The starting design was a nanobody (VHH) of 125 residues, set against an acylphosphatase from Candidatus Kaiserbacteria, whose sequence here may represent one domain of the protein.

Target sequence: MLTELHAVISGKVQGVGYRDFVRANAEELGLKGWVKNKSDDTVEILAQGYPEKLRAFSELLQEGSVLAKVSGVATEFRTPKILYDDFSVKA

Starting nanobody: EVQLVESGGGLVEAGGSLRLSCVASGLTLGSSSVAWFRQVPGQEREFVSHISGYLGLTYYADSVKGRFTISRDNAKNAMYLQMNELKPDDTAVYYCAAKEVSPGSSGYYSSKTFWGQGTQVTVSS

Co-folded model of the target and the binder:
Amino acid sequence: MLTELHAVISGKVQGVGYRDFVRANAEELGLKGWVKNKSDDTVEILAQGYPEKLRAFSELLQEGSVLAKVSGVATEFRTPKILYDDFSVKA
Amino acid sequence: EVQLVESGGGLVEAGGSLRLSCVASGLTLGSSSVAWFRQVPGQEREFVSHISGYLGLTYYADSVKGRFTISRDNAKNAMYLQMNELKPDDTAVYYCAAKEVSPGSSGYYSSKTFWGQGTQVTVSS
Repeated sequence: MLTELHAVISGKVQGVGYRDFVRANAEELGLKGWVKNKSDDTVEILAQGYPEKLRAFSELLQEGSVLAKVSGVATEFRTPKILYDDFSVKA
Repeated sequence: EVQLVESGGGLVEAGGSLRLSCVASGLTLGSSSVAWFRQVPGQEREFVSHISGYLGLTYYADSVKGRFTISRDNAKNAMYLQMNELKPDDTAVYYCAAKEVSPGSSGYYSSKTFWGQGTQVTVSS
């Protein structure tokens, strides 16, 4: 069943290549959605795909880019209302 | 004690190739997040390439895609950067970096990033 993951990532996660890391790994796993920096210094992600791919992606979100220091990953799994056809980095 | 030692830098003419090596001791590169960065004096370090620790996925900066290839040899505990079609703009000190990936039961980590000393690459026109 197609599932949607919403995640908010805390830590030293902006200015360290985190969004590009997320996009590259999402594309490799065939996931659709987006990633963006938030004004509170967190990174927000929405990813759509099958549960097994989303579980693998969650581990990658926790790993982070080599310079990132992830201190928290808040996730929610839900049913998609709007389907995306790519994975983009939002400003 | 963790050590990362780069080698393979040097002077090369534009259009040429170099292969950089990074050999690790004190940590296992095969289960680590590993990356190459480069730095020109007076500028911030620039990301070049990455192999993720969890799935071993590779990722490149746009400026080097199609010209550079990152790889690793787990038997030698080494990481490599094959650099082809070199340009003067690739001139920099190249650093390897590694971060251990621990899929611990707590789910959250502050992993220490280790750096090598760097190897100079100079591309002449």

Residues are numbered sequentially along each chain, not by an antibody convention. All structures were computed, and every change in binding described here is a prediction rather than a measurement.

The nanobody sat across two helices and a loop of the target. In CDR2, its H50, L57 and Y59 rested against the helix bearing target D20, F21, A24 and E28, while Y54 covered A56, E59 and L60 on the other helix. Target E63 accepted hydrogen bonds from the binder's S33 side chain and the backbone of G53 and Y54, and also touched V101. In the target loop that follows, V66 and L67 met binder A35, F37 and W115. From CDR3, K99 hydrogen-bonded to the target backbone at E63, S65 and A68, T113 did so at V66, and Y108 reached S71 to V73.

The first round tried S33→N + G53→F, and predicted affinity fell sharply. The variant could not be placed on the target with confidence. Both original residues were small and bonded to target E63, so larger side chains in CDR1 and CDR2 may have crowded that glutamate, though the pair did not reveal which was responsible. The starting design remained the current lead.

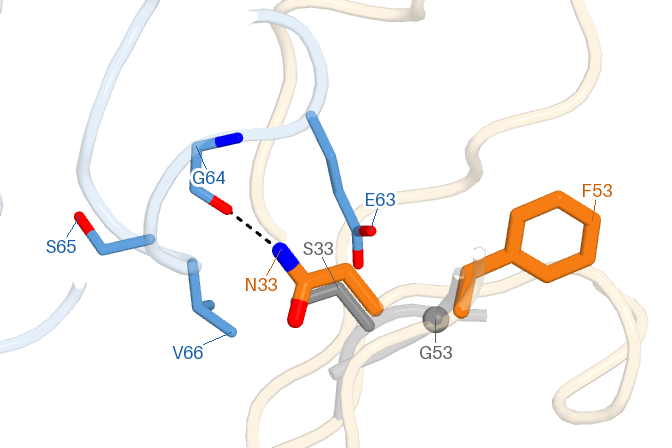
S33→N + G53→F near target E63, G64, S65 and V66, with old side chains in gray, new ones in orange and target residues in blue. Here and below, any dashes link polar atoms that lie close in one sampled model; the text counts only contacts that most of the models share.

With G53→R + Y54→T, predicted binding was essentially unchanged. Both positions kept their backbone hydrogen bonds to target E63. The threonine lost the tyrosine's contact with A56 but still touched E59 and L60 and added a hydrogen bond to E63, while binder H50 gained contact with V66. Gains and losses may have cancelled, and the pair was not kept.

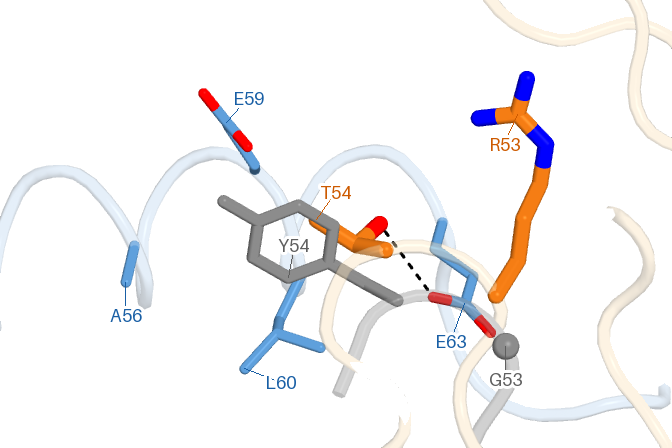
G53→R + Y54→T with target A56, E59, L60 and E63.

The next round tested S33→P alone, and predicted affinity rose. Proline gave up the serine's hydrogen bond to target E63 but stayed in contact with it, and binder H50 now reached V66. A compact ring that restricts the backbone may have suited this spot better than a hydroxyl did. This variant became the current lead.

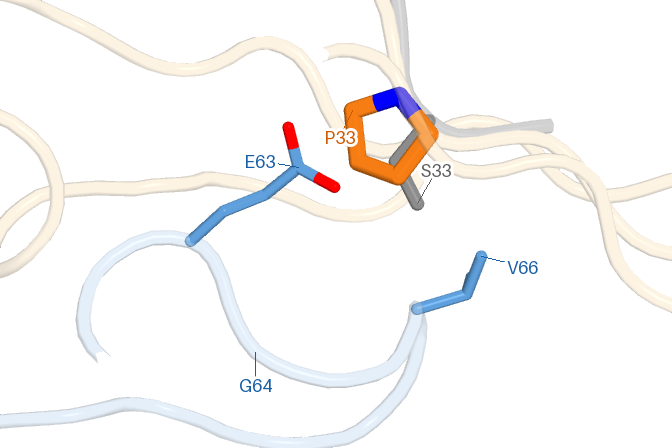
S33→P beside target E63, G64 and V66.

S52→F + G53→N left predicted binding greatly reduced, with no reliable model of the complex. Binder S52 had only grazed target F21, N25, L60 and E63, between the two helices. Such light contacts need not mean there is room for a phenyl ring, although the loss of the flexible glycine next door could also have contributed.

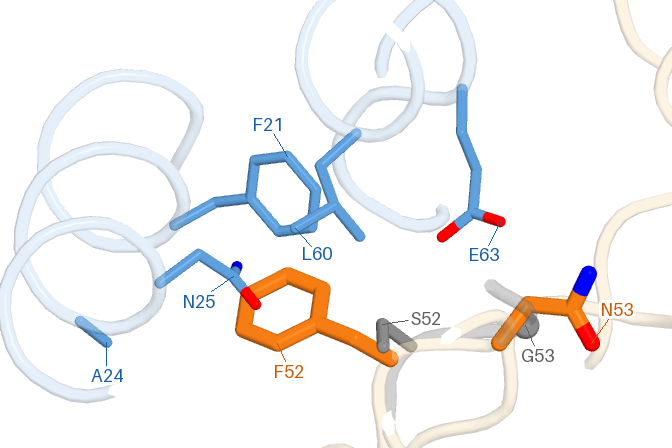
S52→F + G53→N, laid onto the earlier design's pose, with target F21, A24, N25, L60 and E63.

For P33→A + Y59→F, predicted affinity was much lower. Alanine still touched target E63, and binder V101 made contact there too, but H50 lost its contact with V66. Without the hydroxyl, residue 59 kept target F21 and A24 but no longer reached D20. Either the proline ring or the tyrosine's polar tip, which suits a neighboring aspartate, could have been missed.

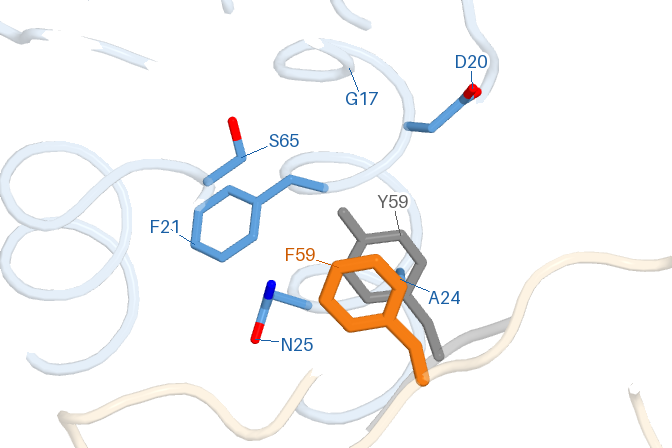
Y59→F among target G17, D20, F21, A24, N25 and S65.

L57→I, in CDR2, improved predicted binding. Isoleucine lay against target N25 and E28, just as leucine had in the current lead, and binder P33 gained a contact with V66. Branching closer to the backbone may have settled CDR2 a little differently, but the contacts offered no fuller explanation. The substitution joined P33 in the current lead.

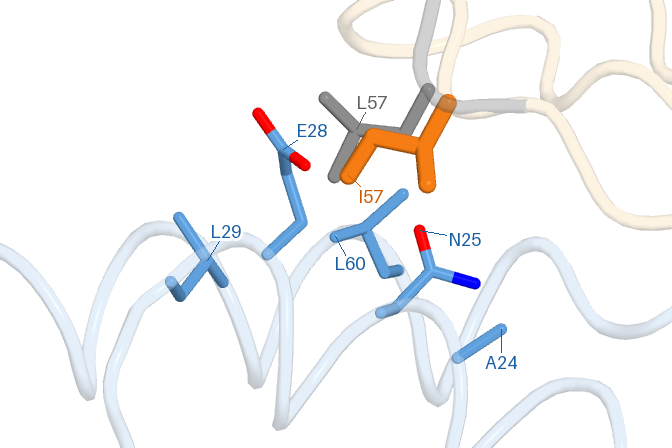
L57→I with target A24, N25, E28, L29 and L60.

Y109→Q, in CDR3, made no appreciable difference to predicted affinity. The tyrosine had only brushed target Q62 and V70, and the glutamine found no consistent partner. The aromatic ring apparently contributed little at this edge of the site, and the current lead stayed as it was.

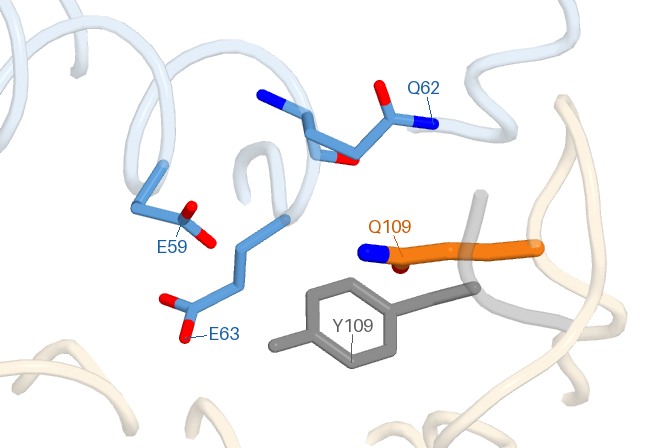
Y109→Q near target E59, Q62 and E63.

Predicted affinity fell steeply with K99→L + G107→L, and the position of the nanobody became uncertain. Binder K99 had lain against target V66 while bonding to the backbone of E63, S65 and A68. A lysine's ammonium group can serve several carbonyl oxygens at once, whereas leucine can serve none. That loss was the likelier cause, since G107 had no lasting target contact, but replacing a glycine could also have distorted CDR3.

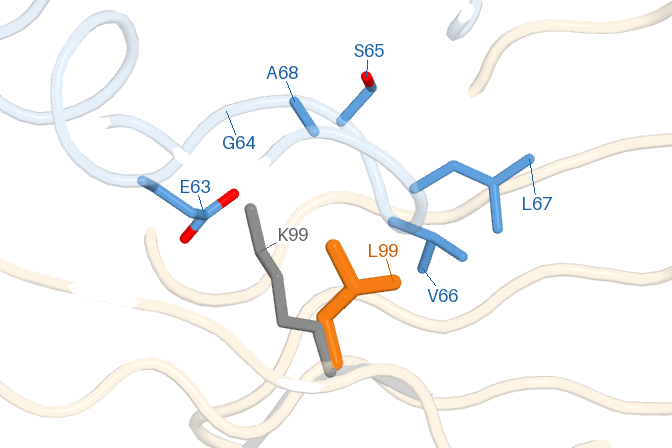
K99→L, laid onto the earlier design's pose, with target E63, G64, S65, V66, L67 and A68.

The single substitution P33→N greatly reduced predicted binding. Where proline had fitted against target E63 and V66, asparagine yielded no dependable pose. A larger, polar amide probably fitted poorly beside the valine. This also suggested that N33 could have accounted for the first round's result without help from F53.

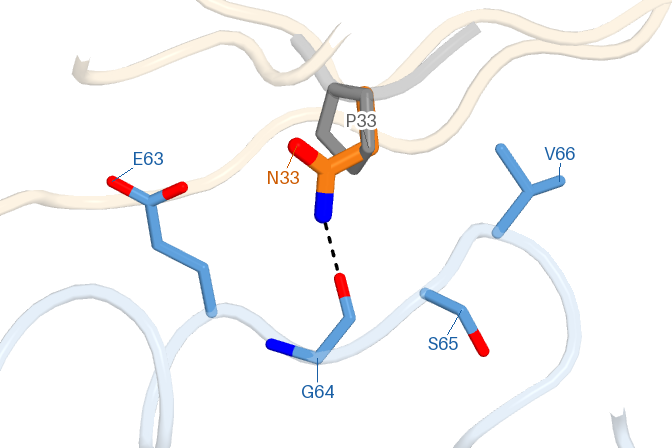
P33→N with target E63, G64, S65 and V66.

With P33→I, predicted affinity was again far lower. Isoleucine kept both of proline's contacts, with target E63 and V66, while binder F37 gained contact with V66 and L55 with L60. The contacts therefore did not explain the drop. Nonpolar character was evidently not enough at position 33, where small size or proline's constrained shape may have mattered more.

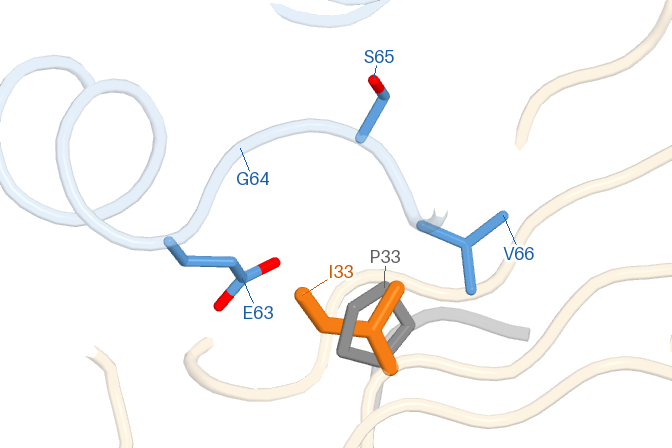
P33→I with target E63, G64, S65 and V66.

P33→A + T113→I lowered predicted affinity. Alanine touched target E63 but fell short of V66. In CDR3, isoleucine exchanged the threonine's hydrogen bond to the V66 backbone for nonpolar contact with V66 and L67. The two effects could not be separated. The fall was smaller than for P33→A + Y59→F, hinting that Y59→F had carried a cost of its own, although the lead had changed between those rounds.

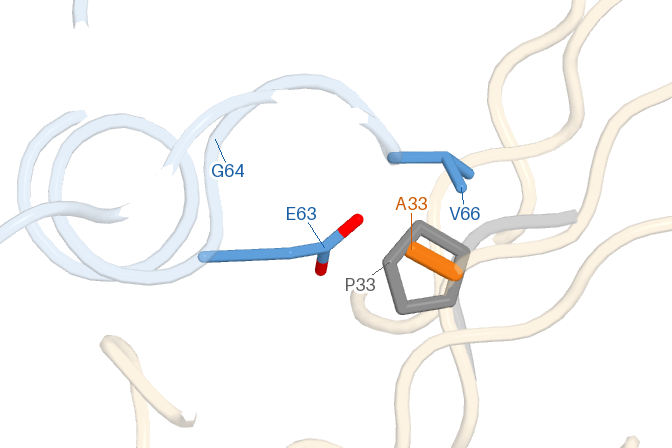
P33→A beside target E63, G64 and V66.

When the pair was P33→H + T113→I, predicted binding was severely reduced and no convincing complex emerged. This variant differed from the previous one only at position 33, so the further loss pointed to histidine. Its ring was probably too bulky for the space beside target E63 and V66.

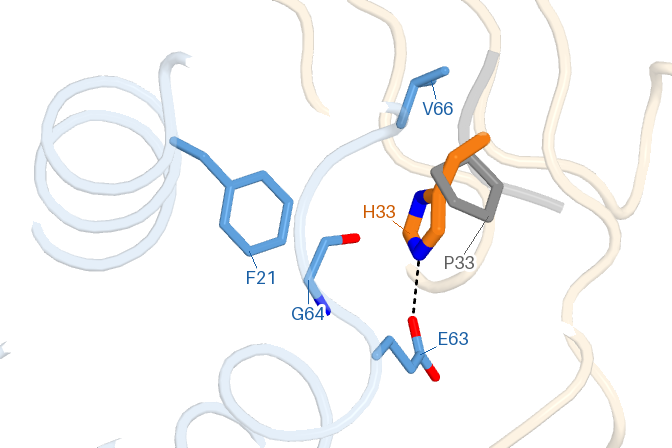
P33→H with target F21, E63, G64 and V66.

T113→V on its own left predicted affinity about the same. Valine has nearly the shape of threonine, with a methyl in place of the hydroxyl. It lost the hydrogen bond to the backbone of target V66 and leaned against that residue instead, apparently an even trade. The current lead kept T113.

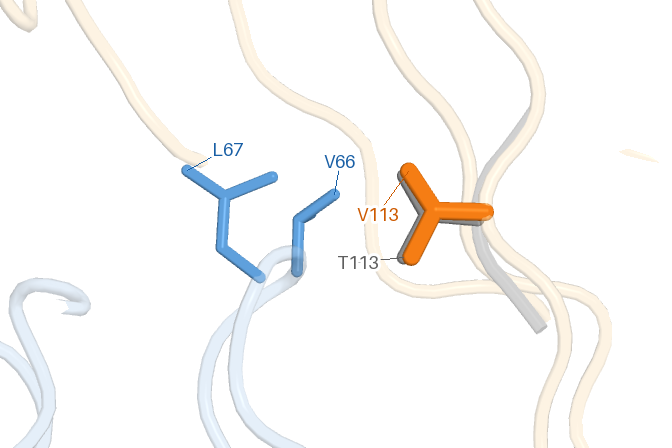
T113→V next to target V66 and L67.

Predicted binding was also unchanged by V101→I. In the current lead, this CDR3 valine had no persistent contact with the target, and the longer isoleucine reached E63. One added contact with a glutamate seemed to count for little, and the substitution was not taken up in this round.

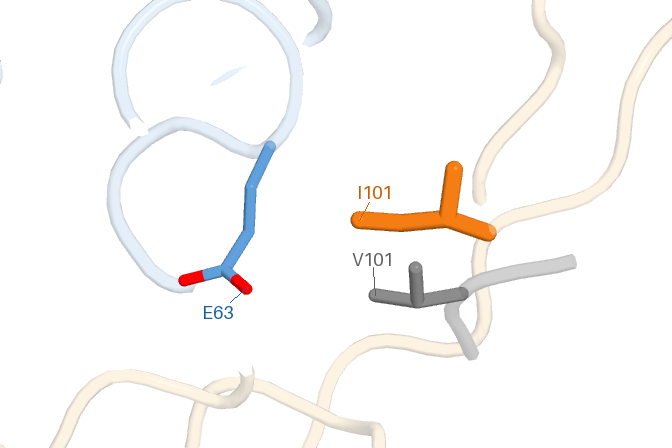
V101→I beside target E63.

A97→W brought a large fall in predicted affinity, and the complex could no longer be modelled with confidence. The alanine, at the base of CDR3, had lain just within reach of target V66. A tryptophan there probably intruded on the space for the target loop or disturbed the nanobody's own packing.

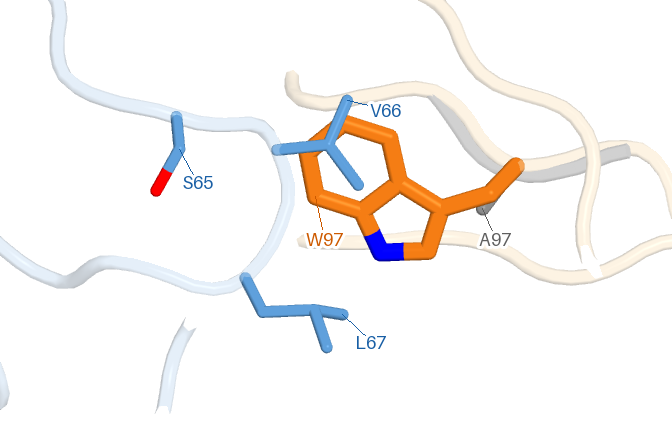
A97→W, laid onto the earlier design's pose, with target S65, V66 and L67.

With V34→M + Y109→Q, predicted affinity was higher. Like the valine before it, binder M34 made only glancing contact with target V66, but Q109 now formed a hydrogen bond to Q62. Since Y109→Q alone had been neutral on the same lead, the gain appeared to need the methionine, either by itself or in concert with the glutamine. Position 34 usually faces the nanobody's core, so it may have acted indirectly, by adjusting the loops. Both substitutions entered the current lead.

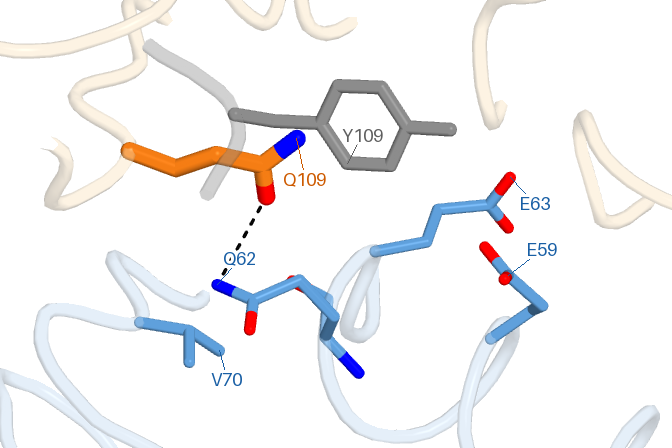
Y109→Q with target E59, Q62, E63 and V70.

V101→I + P103→R raised predicted affinity. Isoleucine turned a marginal contact with target E63 into a definite one, and binder Q109 gained a hydrogen bond to the backbone of Q62. Neither proline nor arginine at 103 held a steady contact with the target. The arginine may have altered the shape of CDR3 or added a favorable charge near the acidic E59 and E63. V101→I had been neutral alone, but on an earlier lead, so the credit could not be firmly assigned. Both were carried forward.

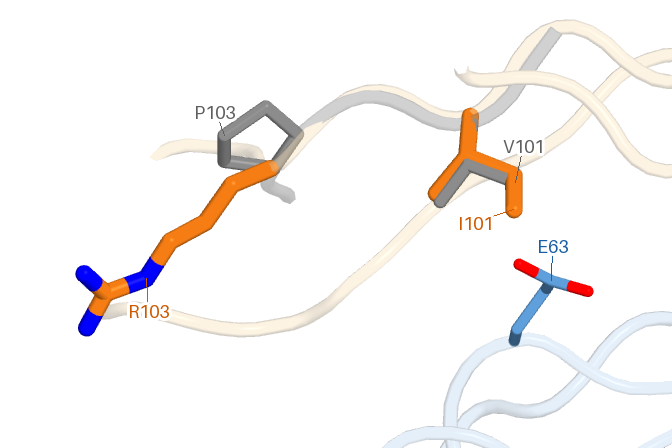
V101→I + P103→R with target E63.

After G53→M, predicted binding was reduced. The backbone hydrogen bond to target E63 survived and the methionine added side-chain contact with it, so no lost contact explained the result. Glycine's conformational freedom may have helped CDR2, although arginine had been tolerated here in company with T54. The current lead kept its glycine.

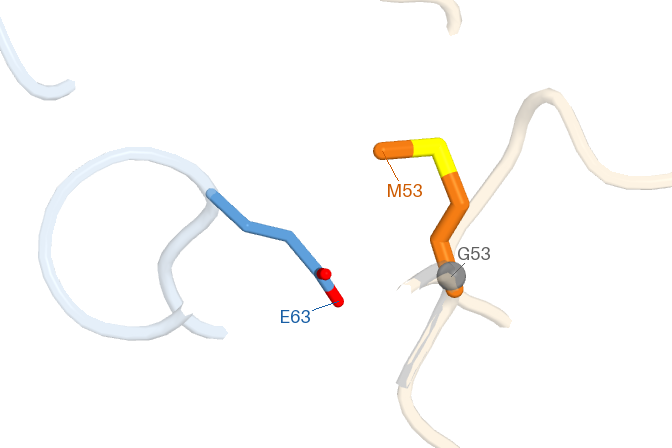
G53→M beside target E63.

The best design was thus the one carrying S33→P + V34→M + L57→I + V101→I + P103→R + Y109→Q. Its interface was modelled with confidence, and its predicted affinity was much higher than that of the starting design.

Final nanobody: EVQLVESGGGLVEAGGSLRLSCVASGLTLGSSPMAWFRQVPGQEREFVSHISGYLGITYYADSVKGRFTISRDNAKNAMYLQMNELKPDDTAVYYCAAKEISRGSSGYQSSKTFWGQGTQVTVSS

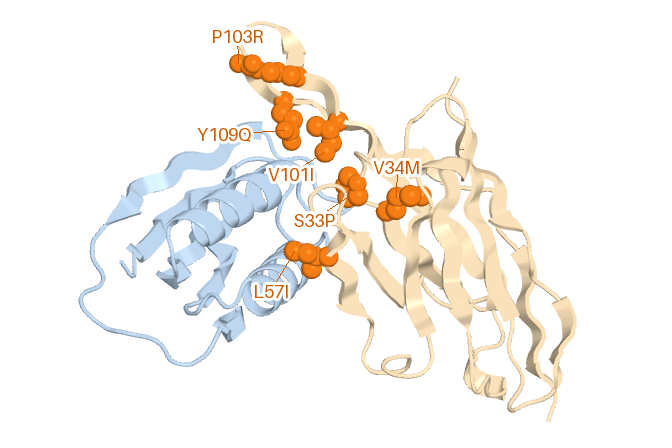
The whole final complex, with the target in pale blue, the nanobody in pale orange and the side chains that differ from the start as orange spheres.

The predictions favored a binder that fitted closely around target E63 and the loop through V66 and L67. Proline was the preferred residue at binder position 33, against E63 and V66, while A35, F37, H50 and W115 completed the surface around V66 and L67. The polar anchors were K99, bonding to the target loop's backbone, and the backbone of G53 and Y54, bonding to E63. Along the helices, the favored design placed Y54 over target A56, E59 and L60, isoleucine at 57 against N25 and E28, and tyrosine at 59 across D20, F21 and A24. Q109 paired with target Q62 when accompanied by M34, I101 and R103 were favored as a pair, and position 113 accepted threonine or valine.

The predictions argued against asparagine, isoleucine or histidine at 33, methionine at 53 and tryptophan at 97. On the weaker evidence of paired substitutions, they also discouraged alanine at 33, a bulky residue at 52, removal of the Y59 hydroxyl and loss of the K99 amine. Overall, they favored compact side chains near the target loop and intact hydrogen bonds to its backbone over added bulk.